Designing a minibinder against Trichoplax dihydroneopterin aldolase

This site on dihydroneopterin aldolase from Trichoplax poses a problem of mixed chemistry. Its largely helical surface sets nonpolar side chains among acids, bases and exposed backbone groups. A binder has to cover the nonpolar parts while offering partners to the polar groups it takes out of water.

The target sequence is: MAHILIKDLTMQAFVGIREEEFRNPQTVVLSLKIFTDINLARQKDDIHYTLNYVKVIEEIRLIVKRQHHKLLEYLGGDIISHLFASFDAIQHIELKVIKPKVVPDTKEVGVLISQDRSSYEAQ

The starting binder, a helical protein of 86 residues, is: MALTLRGFAESMAKAGKIDYAEASARVKKAAKRGGHRAFYLIRLLYRELPDAENRELIEKIYEDVEKEFGEGFFFISLEELRERYQ

In silico complex, binder last:
């Protein structure tokens, strides 16, 4: 199954449990593999047969900026749920949410979440 | 056996006519569980029941939910919802 790749979408977000984290945005970096049926888009060169990744990114920005998220896993879950709710064609999402260079001697710390549409629908 | 949100919308689509009381109750139940769930159900109902009579009722549910849960509760405006499914 093919996927749309969004790699290293970088933005400022209010995340975390510390007092200063509620007052100051932090850099978060998001990477997604969004699994959708692209067979018709491969056969017909028409944007109407594929997932519009510009609109996907717009929806991600909306969710990230809508509220403070205490936990990265909650932020990631919120994004995934909203994307399933917004785009019927999405069948599976893999999402990585990280904070770059926040712990010495690491490149990144964060969470990796995957979810099927069937799991989203069951809730 | 309870229907999923998609199953609920599909059931009403097969009937061709919205059951306003049932749809209103289900959207409000979804809203209590989370905004994305109510948004998903409203969007599915709007897409699957395109005739003017059904859309008028769905829009009334949209407005009732925003009155109860707050303006902007649905991530898009009613005008944008209409534009997506013209």

Every structure and effect described here comes from a computer prediction of the interface, and none is measured. Each variant is built from and compared with the parent sequence, meaning the best design so far. Mutations are always in the binder, and target residues are identified as such.

1. Q: Is predicted binding lost with R37->H? A: Yes, it declines, and the parent sequence stays. R37, in helix 3, lies against target Q123 and hydrogen-bonds to its backbone. With histidine, the binder cannot be placed reliably. The shorter, mostly neutral side chain may lack the reach to make that bond.

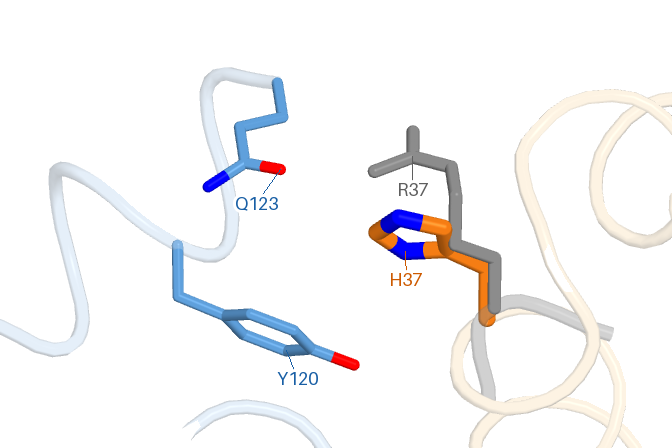
R37->H near target Y120 and Q123, with the old side chain gray, the new one orange and target residues blue. In every panel, a dashed line is a polar contact in that particular model; a bond that most other predictions lack is treated as absent in the text.

2. Q: How does binding shift, if at all, with R33->Q/Y40->L/R47->K? A: It is predicted to shift downward, so none is kept. In the parent sequence, R33 grazes target Q123, R47 pairs with target D88, and Y40 covers target A85, Y120 and E121, hydrogen-bonding to the last. The variant has no dependable placement. Losing the broad ring of Y40 is a plausible cause, but is not tested alone here.

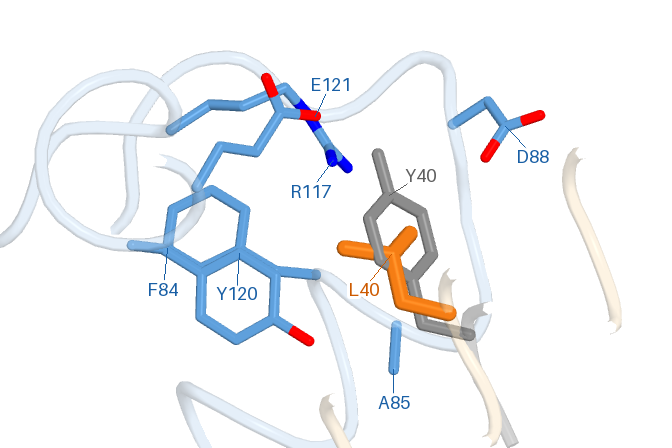
Y40->L with target A85, R117, Y120 and E121.

3. Q: Y40->W/R47->K: good idea or bad idea for binding? A: Neither, really. Modelled binding holds steady, and the parent sequence stays. W40 still covers target A85, Y120 and E121, though without the hydrogen bond, and K47 keeps the salt bridge to target D88. Binder R37 gains a bond to the backbone of target Y120. Another aromatic ring and another positive charge seem acceptable at these helix 3 positions.

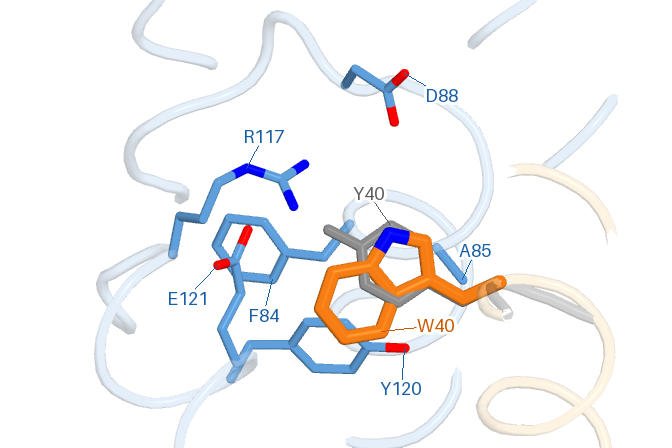
Y40->W with target A85, R117, Y120 and E121.

4. Q: Should F75->I/I76->N be considered a downgrade from the parent sequence? A: No, it is a predicted upgrade, and both mutations are kept. In this binder loop, I75 meets target L62, I63, R66 and H82, as phenylalanine does. N76 hydrogen-bonds to target E59, whereas isoleucine has no consistent partner. Binder R84 trades its salt bridge with target E59 for a bond to the backbone of target S86, while F39 leaves that serine and R37 engages target Y120. The new amide may help, but neither mutation can take the credit alone.

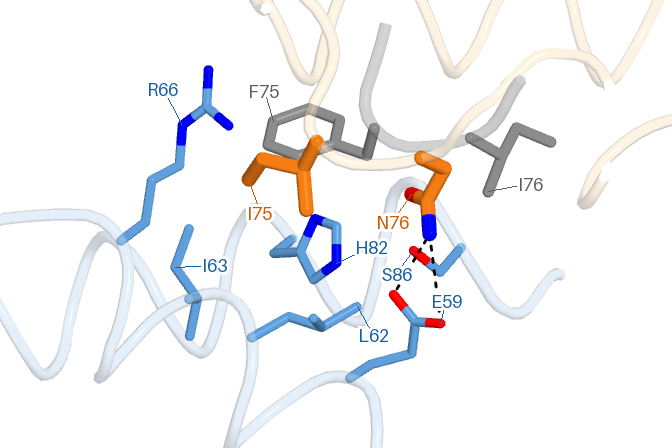
F75->I/I76->N with target E59, L62, I63, R66 and H82.

5. Q: Is predicted binding lost with H36->W? A: Yes, it declines steeply, so H36 stays. This helix 3 histidine rests against target S81 and Y120 and hydrogen-bonds to the tyrosine. With tryptophan, no trustworthy complex emerges. The larger ring probably cannot reproduce that combination of fit and bonding.

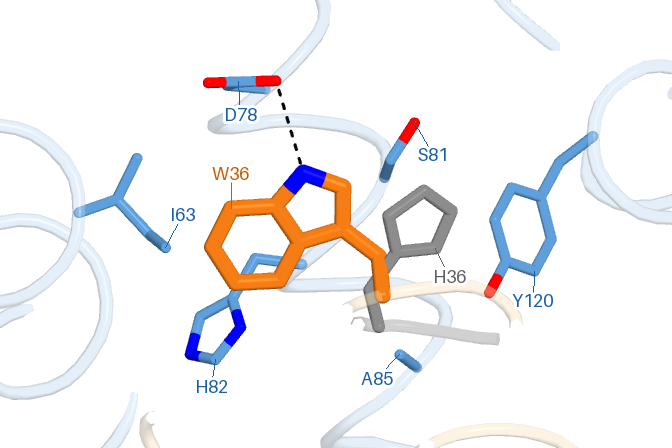
H36->W with target S81, H82 and Y120.

6. Q: How does binding shift, if at all, with F39->W? A: It shifts upward in the prediction, and W39 is carried forward. F39, in helix 3, has no lasting target contact in the current parent sequence. Tryptophan reaches target A85, and binder H36 now also touches target H82. The extra bulk appears to close a gap.

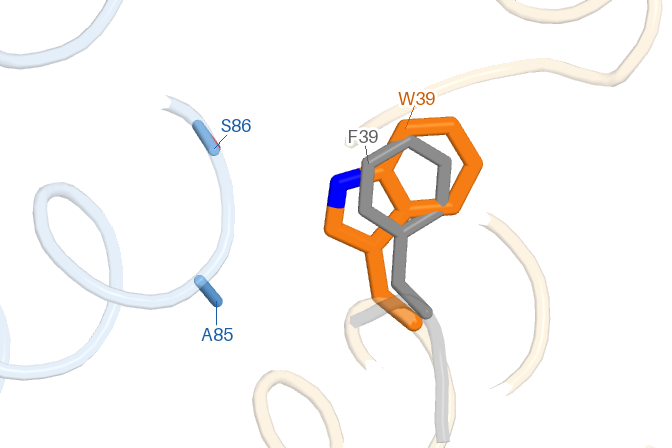
F39->W with target A85 and S86.

7. Q: Y40->D: good idea or bad idea for binding? A: Bad idea; predicted binding drops sharply, and Y40 stays. The tyrosine covers target A85, Y120 and E121 and here hydrogen-bonds to target R117 and E121. Aspartate leaves the binder's position uncertain. It removes the ring and would bring a negative charge near target E121, both likely costs.

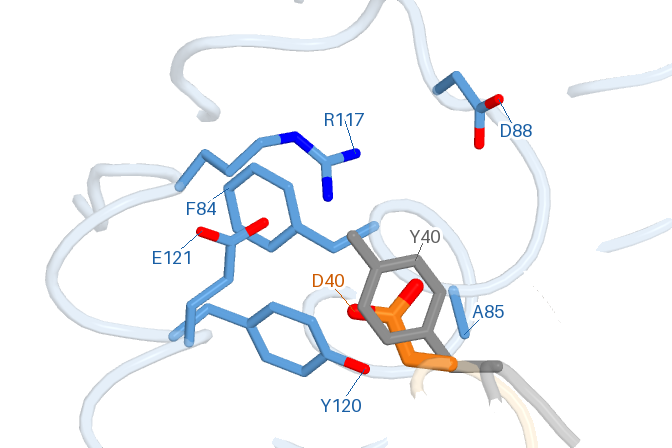
Y40->D with target A85, D88, R117, Y120 and E121.

8. Q: Should H36->F/Y40->M/I75->D be considered a downgrade? A: Yes, a large computed downgrade, and all are discarded. No reliable complex is found. Phenylalanine cannot make the H36 hydrogen bond to target Y120, and methionine lacks the ring and hydroxyl of Y40. Aspartate puts a charge where I75 lies against target L62, R66 and H82. Any of these could contribute.

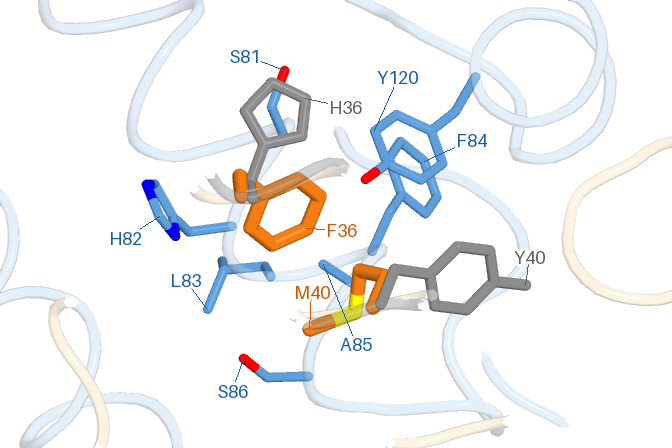
H36->F/Y40->M laid onto the earlier design's pose, with target S81, H82, A85 and Y120.

9. Q: Is predicted binding lost with G35->D? A: No, it is gained, and D35 joins the parent sequence. Glycine at this helix 3 position makes no regular contact. Aspartate forms a salt bridge with target R66 and a hydrogen bond with target H82. These apparently outweigh the like charge of nearby target D78 and the loss of a bond from binder R33 to the backbone of target Q123.

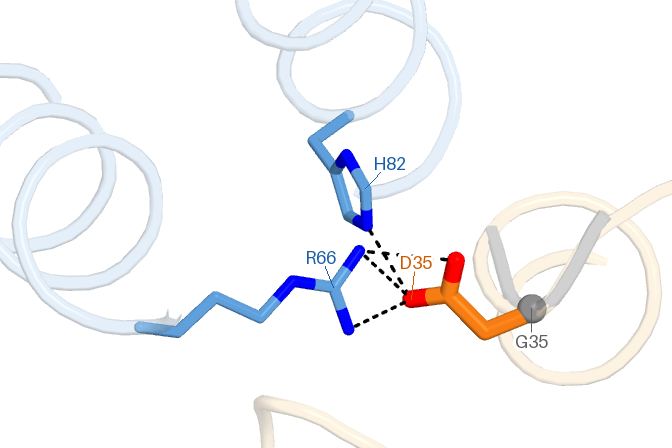
G35->D with target R66 and H82.

10. Q: How does binding shift, if at all, with R6->Y/H36->F/R37->V? A: It is predicted to shift far downward, and the parent sequence stands. There, R6 forms a salt bridge with target E121, H36 bonds to target Y120, and R37 bonds to the backbone of target Y120 and Q123. The variant cannot be positioned with confidence. Stripping out this polar chemistry probably matters, though each mutation's share is unknown.

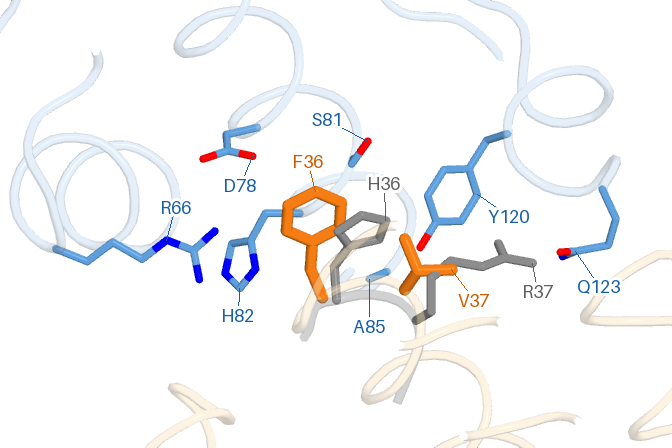
H36->F/R37->V with target S81, H82, Y120 and Q123.

11. Q: N76->D: good idea or bad idea for binding? A: Bad idea; expected binding drops, so N76 stays. Its amide donates a hydrogen bond to target E59, whereas aspartate sets one negative charge beside another. The two side chains are nearly the same size, which points to charge and hydrogen bonding as the cause.

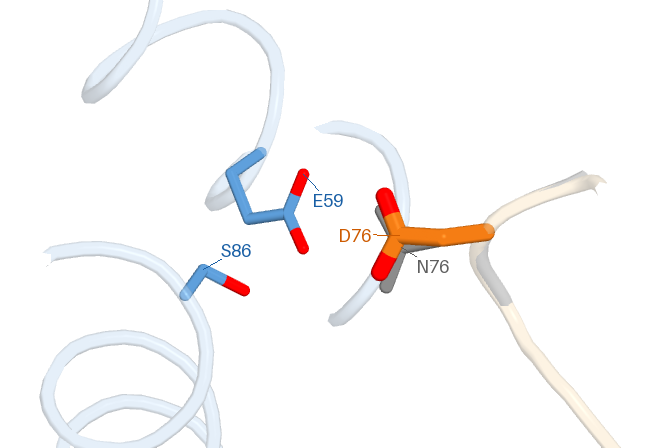
N76->D with target E59 and S86.

12. Q: Should R43->Q/N76->R be considered a downgrade? A: Yes, a severe predicted downgrade, and neither is kept. Q43, in helix 3, retains the bond to the backbone of target A85 but loses arginine's contact with target S86 and salt bridge with target D88. R76 forms a salt bridge with target E59, while binder I75 slips off target I63. Binder R6 picks up target D88, apparently without making up the difference. Losing R43 may be the main cost, but the longer R76 could also disturb its loop.

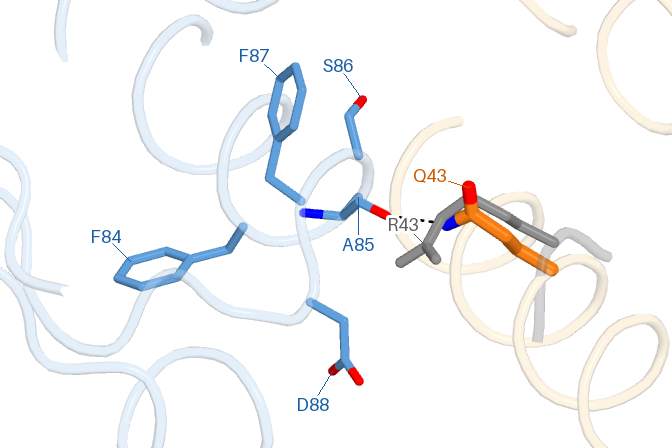
R43->Q with target A85, S86 and D88.

13. Q: Is predicted binding lost with I18->L/R47->K/E56->K? A: No, it is gained, and all three are kept. Loop position 18 and helix 4 position 56 have no stable target contact before or after. K47 pairs with target D88 just as arginine does. Binder W39 gains a hydrogen bond to target S86, but contacts at the mutated positions do not explain the improvement.

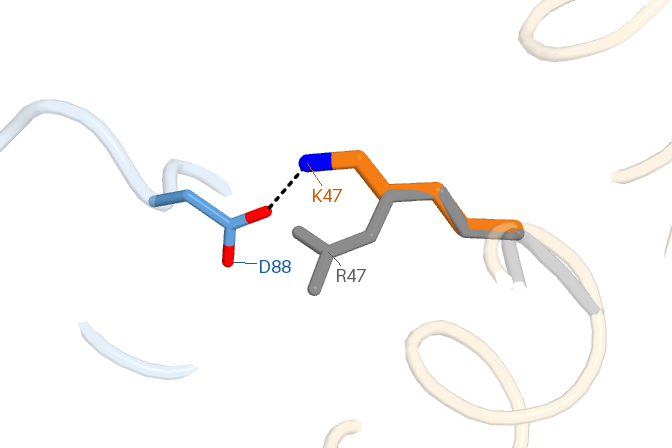
R47->K with target D88.

14. Q: How does binding shift, if at all, with M1->S/A2->L? A: Computed binding shifts upward, and both are kept. Neither original residue holds the target. S1 only brushes it, but L2, in helix 1, lies against target Y120 and E121 and makes backbone-to-backbone hydrogen bonds with target E121 and Q123. Binder L3 also pairs with the backbone of target E121, while R37 releases target Y120. The binder's N-terminus seems to fasten the target's C-terminus, though the two mutations are not tested separately.

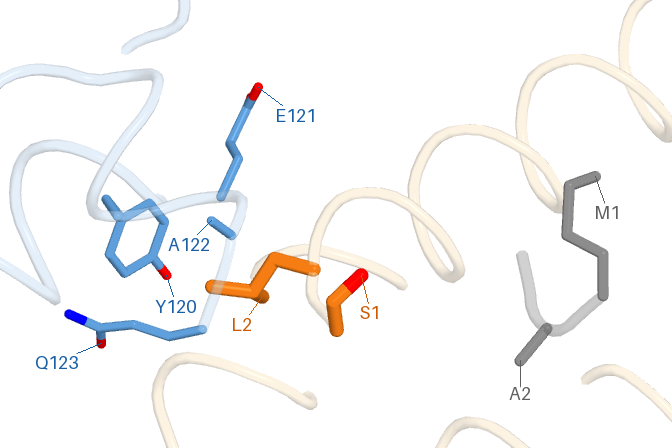
M1->S/A2->L with target Y120 through Q123, the old binder laid onto the new pose.

15. Q: H36->L: good idea or bad idea for binding? A: Bad idea; modelled binding falls a long way, and H36 stays. Leucine gives up target S81 and Y120, including the hydrogen bond, and lies against target I63, R66 and H82. Neighbouring binder D35 also loses its hold on target H82. Together with the tryptophan result, this suggests that the position needs a compact, polar ring.

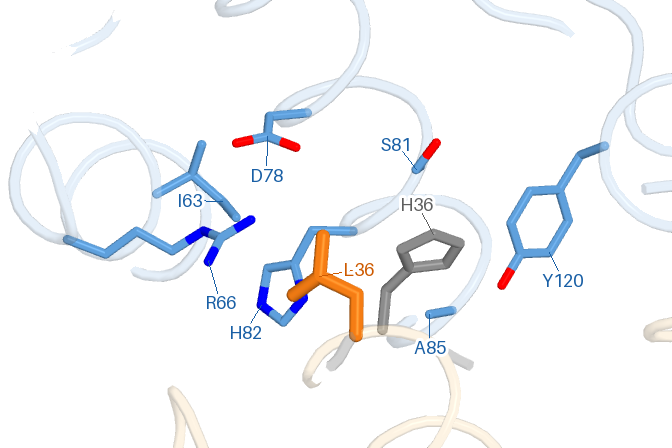
H36->L with target I63, R66, S81, H82 and Y120.

16. Q: Should S1->H be considered a downgrade? A: Yes, a predicted downgrade, so S1 stays. Serine skims target E121, A122 and Q123, while histidine makes no persistent contact. Binder L2 loses its packing against target Y120 and E121 and its backbone bond to the latter, although R6 and R37 regain earlier contacts. Position 1 probably acts through its neighbour, with a small residue letting L2 settle.

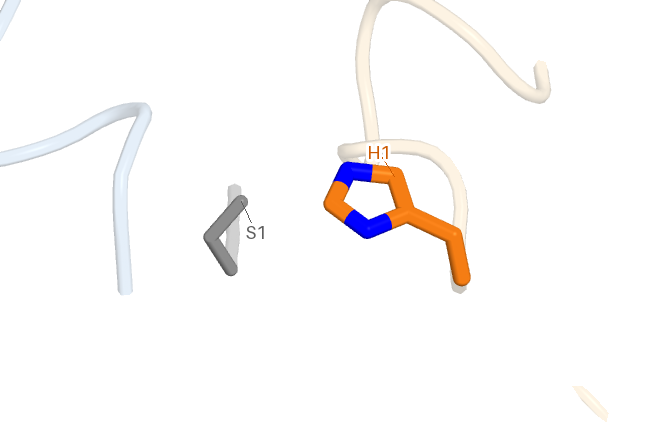
S1->H, the old binder laid onto the new pose, with no target residue near enough to draw.

17. Q: Is predicted binding lost with L3->V/R84->W? A: Yes, it declines greatly, and both are dropped. V3 loses leucine's packing and backbone bond with target E121, and binder L2 comes away from target Y120 and E121. In helix 5, W84 lies against target K55, E59 and S86 but lacks arginine's bond to that serine's backbone. The added packing seems a poor trade, though either mutation could be responsible.

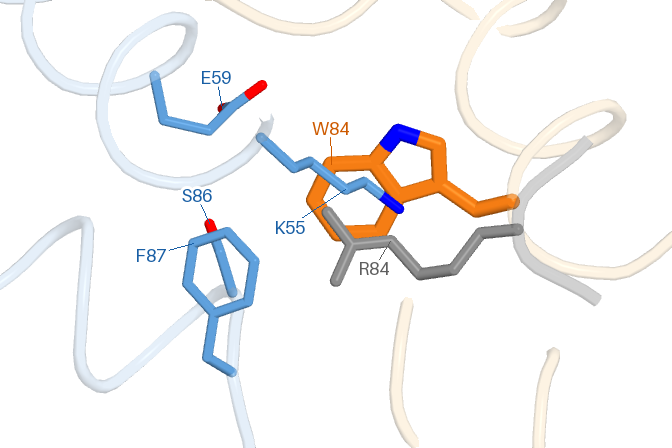
R84->W with target K55, E59, S86 and F87.

18. Q: How does binding shift, if at all, with R43->E/N76->H? A: It shifts steeply downward in the prediction, and neither is kept. R43 bonds to the backbone of target A85 and S86 and pairs with target D88, while N76 bonds to target E59. The variant finds no convincing placement. Glutamate cannot donate those backbone bonds and would likely repel target D88, but H76 may contribute too.

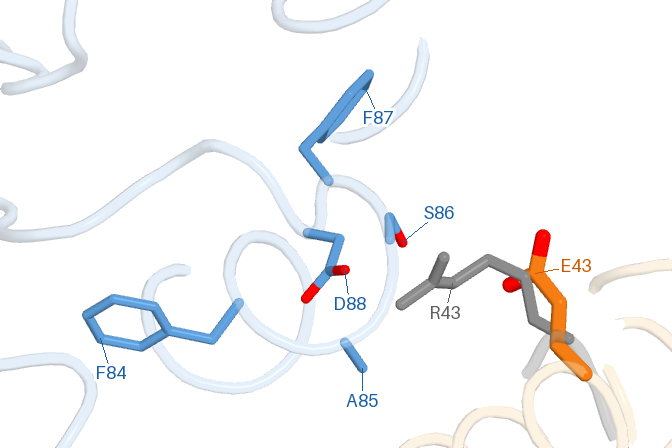
R43->E with target A85, S86 and D88.

19. Q: R6->Y: good idea or bad idea for binding? A: Bad idea; predicted affinity drops heavily, and R6 stays. This helix 1 arginine forms a salt bridge with target E121, which tyrosine scarcely reaches. Binder L2 again loses target Y120 and E121, even as R37 gains contacts nearby. The charge pair may help hold the binder's N-terminus in place.

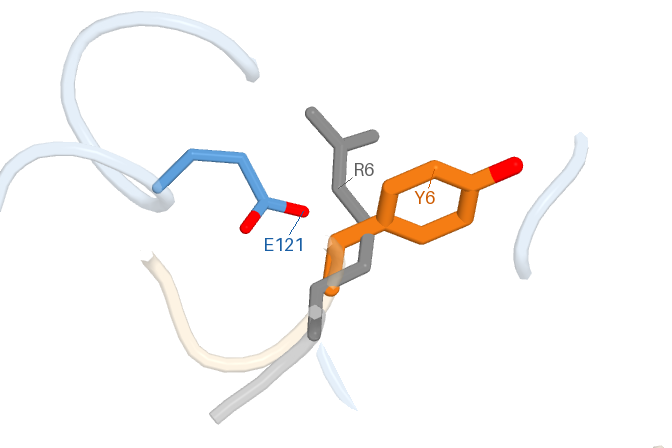
R6->Y with target E121.

The best design is variant 14, which carries M1->S/A2->L/I18->L/G35->D/F39->W/R47->K/E56->K/F75->I/I76->N. It is predicted to bind far better than the start, and its interface is modelled with confidence.

Its sequence is: SLLTLRGFAESMAKAGKLDYAEASARVKKAAKRGDHRAWYLIRLLYKELPDAENRKLIEKIYEDVEKEFGEGFFINSLEELRERYQ

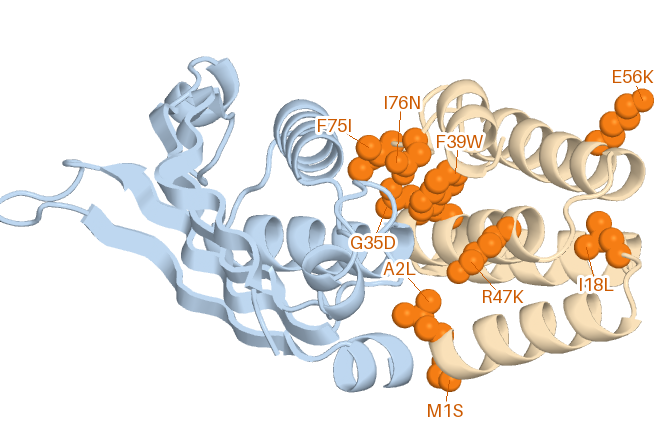
The whole final complex, with the target pale blue, the binder pale orange and side chains that differ from the start as orange spheres.

For this target, the predictions favor an interface centred on binder helix 3. It carries an acid at 35 for target R66 and H82, histidine at 36 for target S81, H82 and Y120, and arginine at 37 for the backbone of target Q123. Tryptophan at 39 and an aromatic ring at 40 cover target A85. Arginine at 43 and either arginine or lysine at 47 meet target D88.

Around that core, they favor a small residue at 1, leucines at 2 and 3 along the target's C-terminus, and arginine at 6 for target E121. They also favor a nonpolar residue at 75 for target L62 and I63, a neutral hydrogen-bond donor such as asparagine at 76 for target E59, and arginine at 84 for the backbone of target S86. The preferences at 2, 3, 43, 47, 75 and 84 are less certain, because those positions change only alongside others.

The predictions argue against placing acids beside target E59, D88 or E121, replacing binder H36 with a hydrophobic residue, removing the charge at 6, or adding bulk at 1 that loosens the pairing between the two chain ends.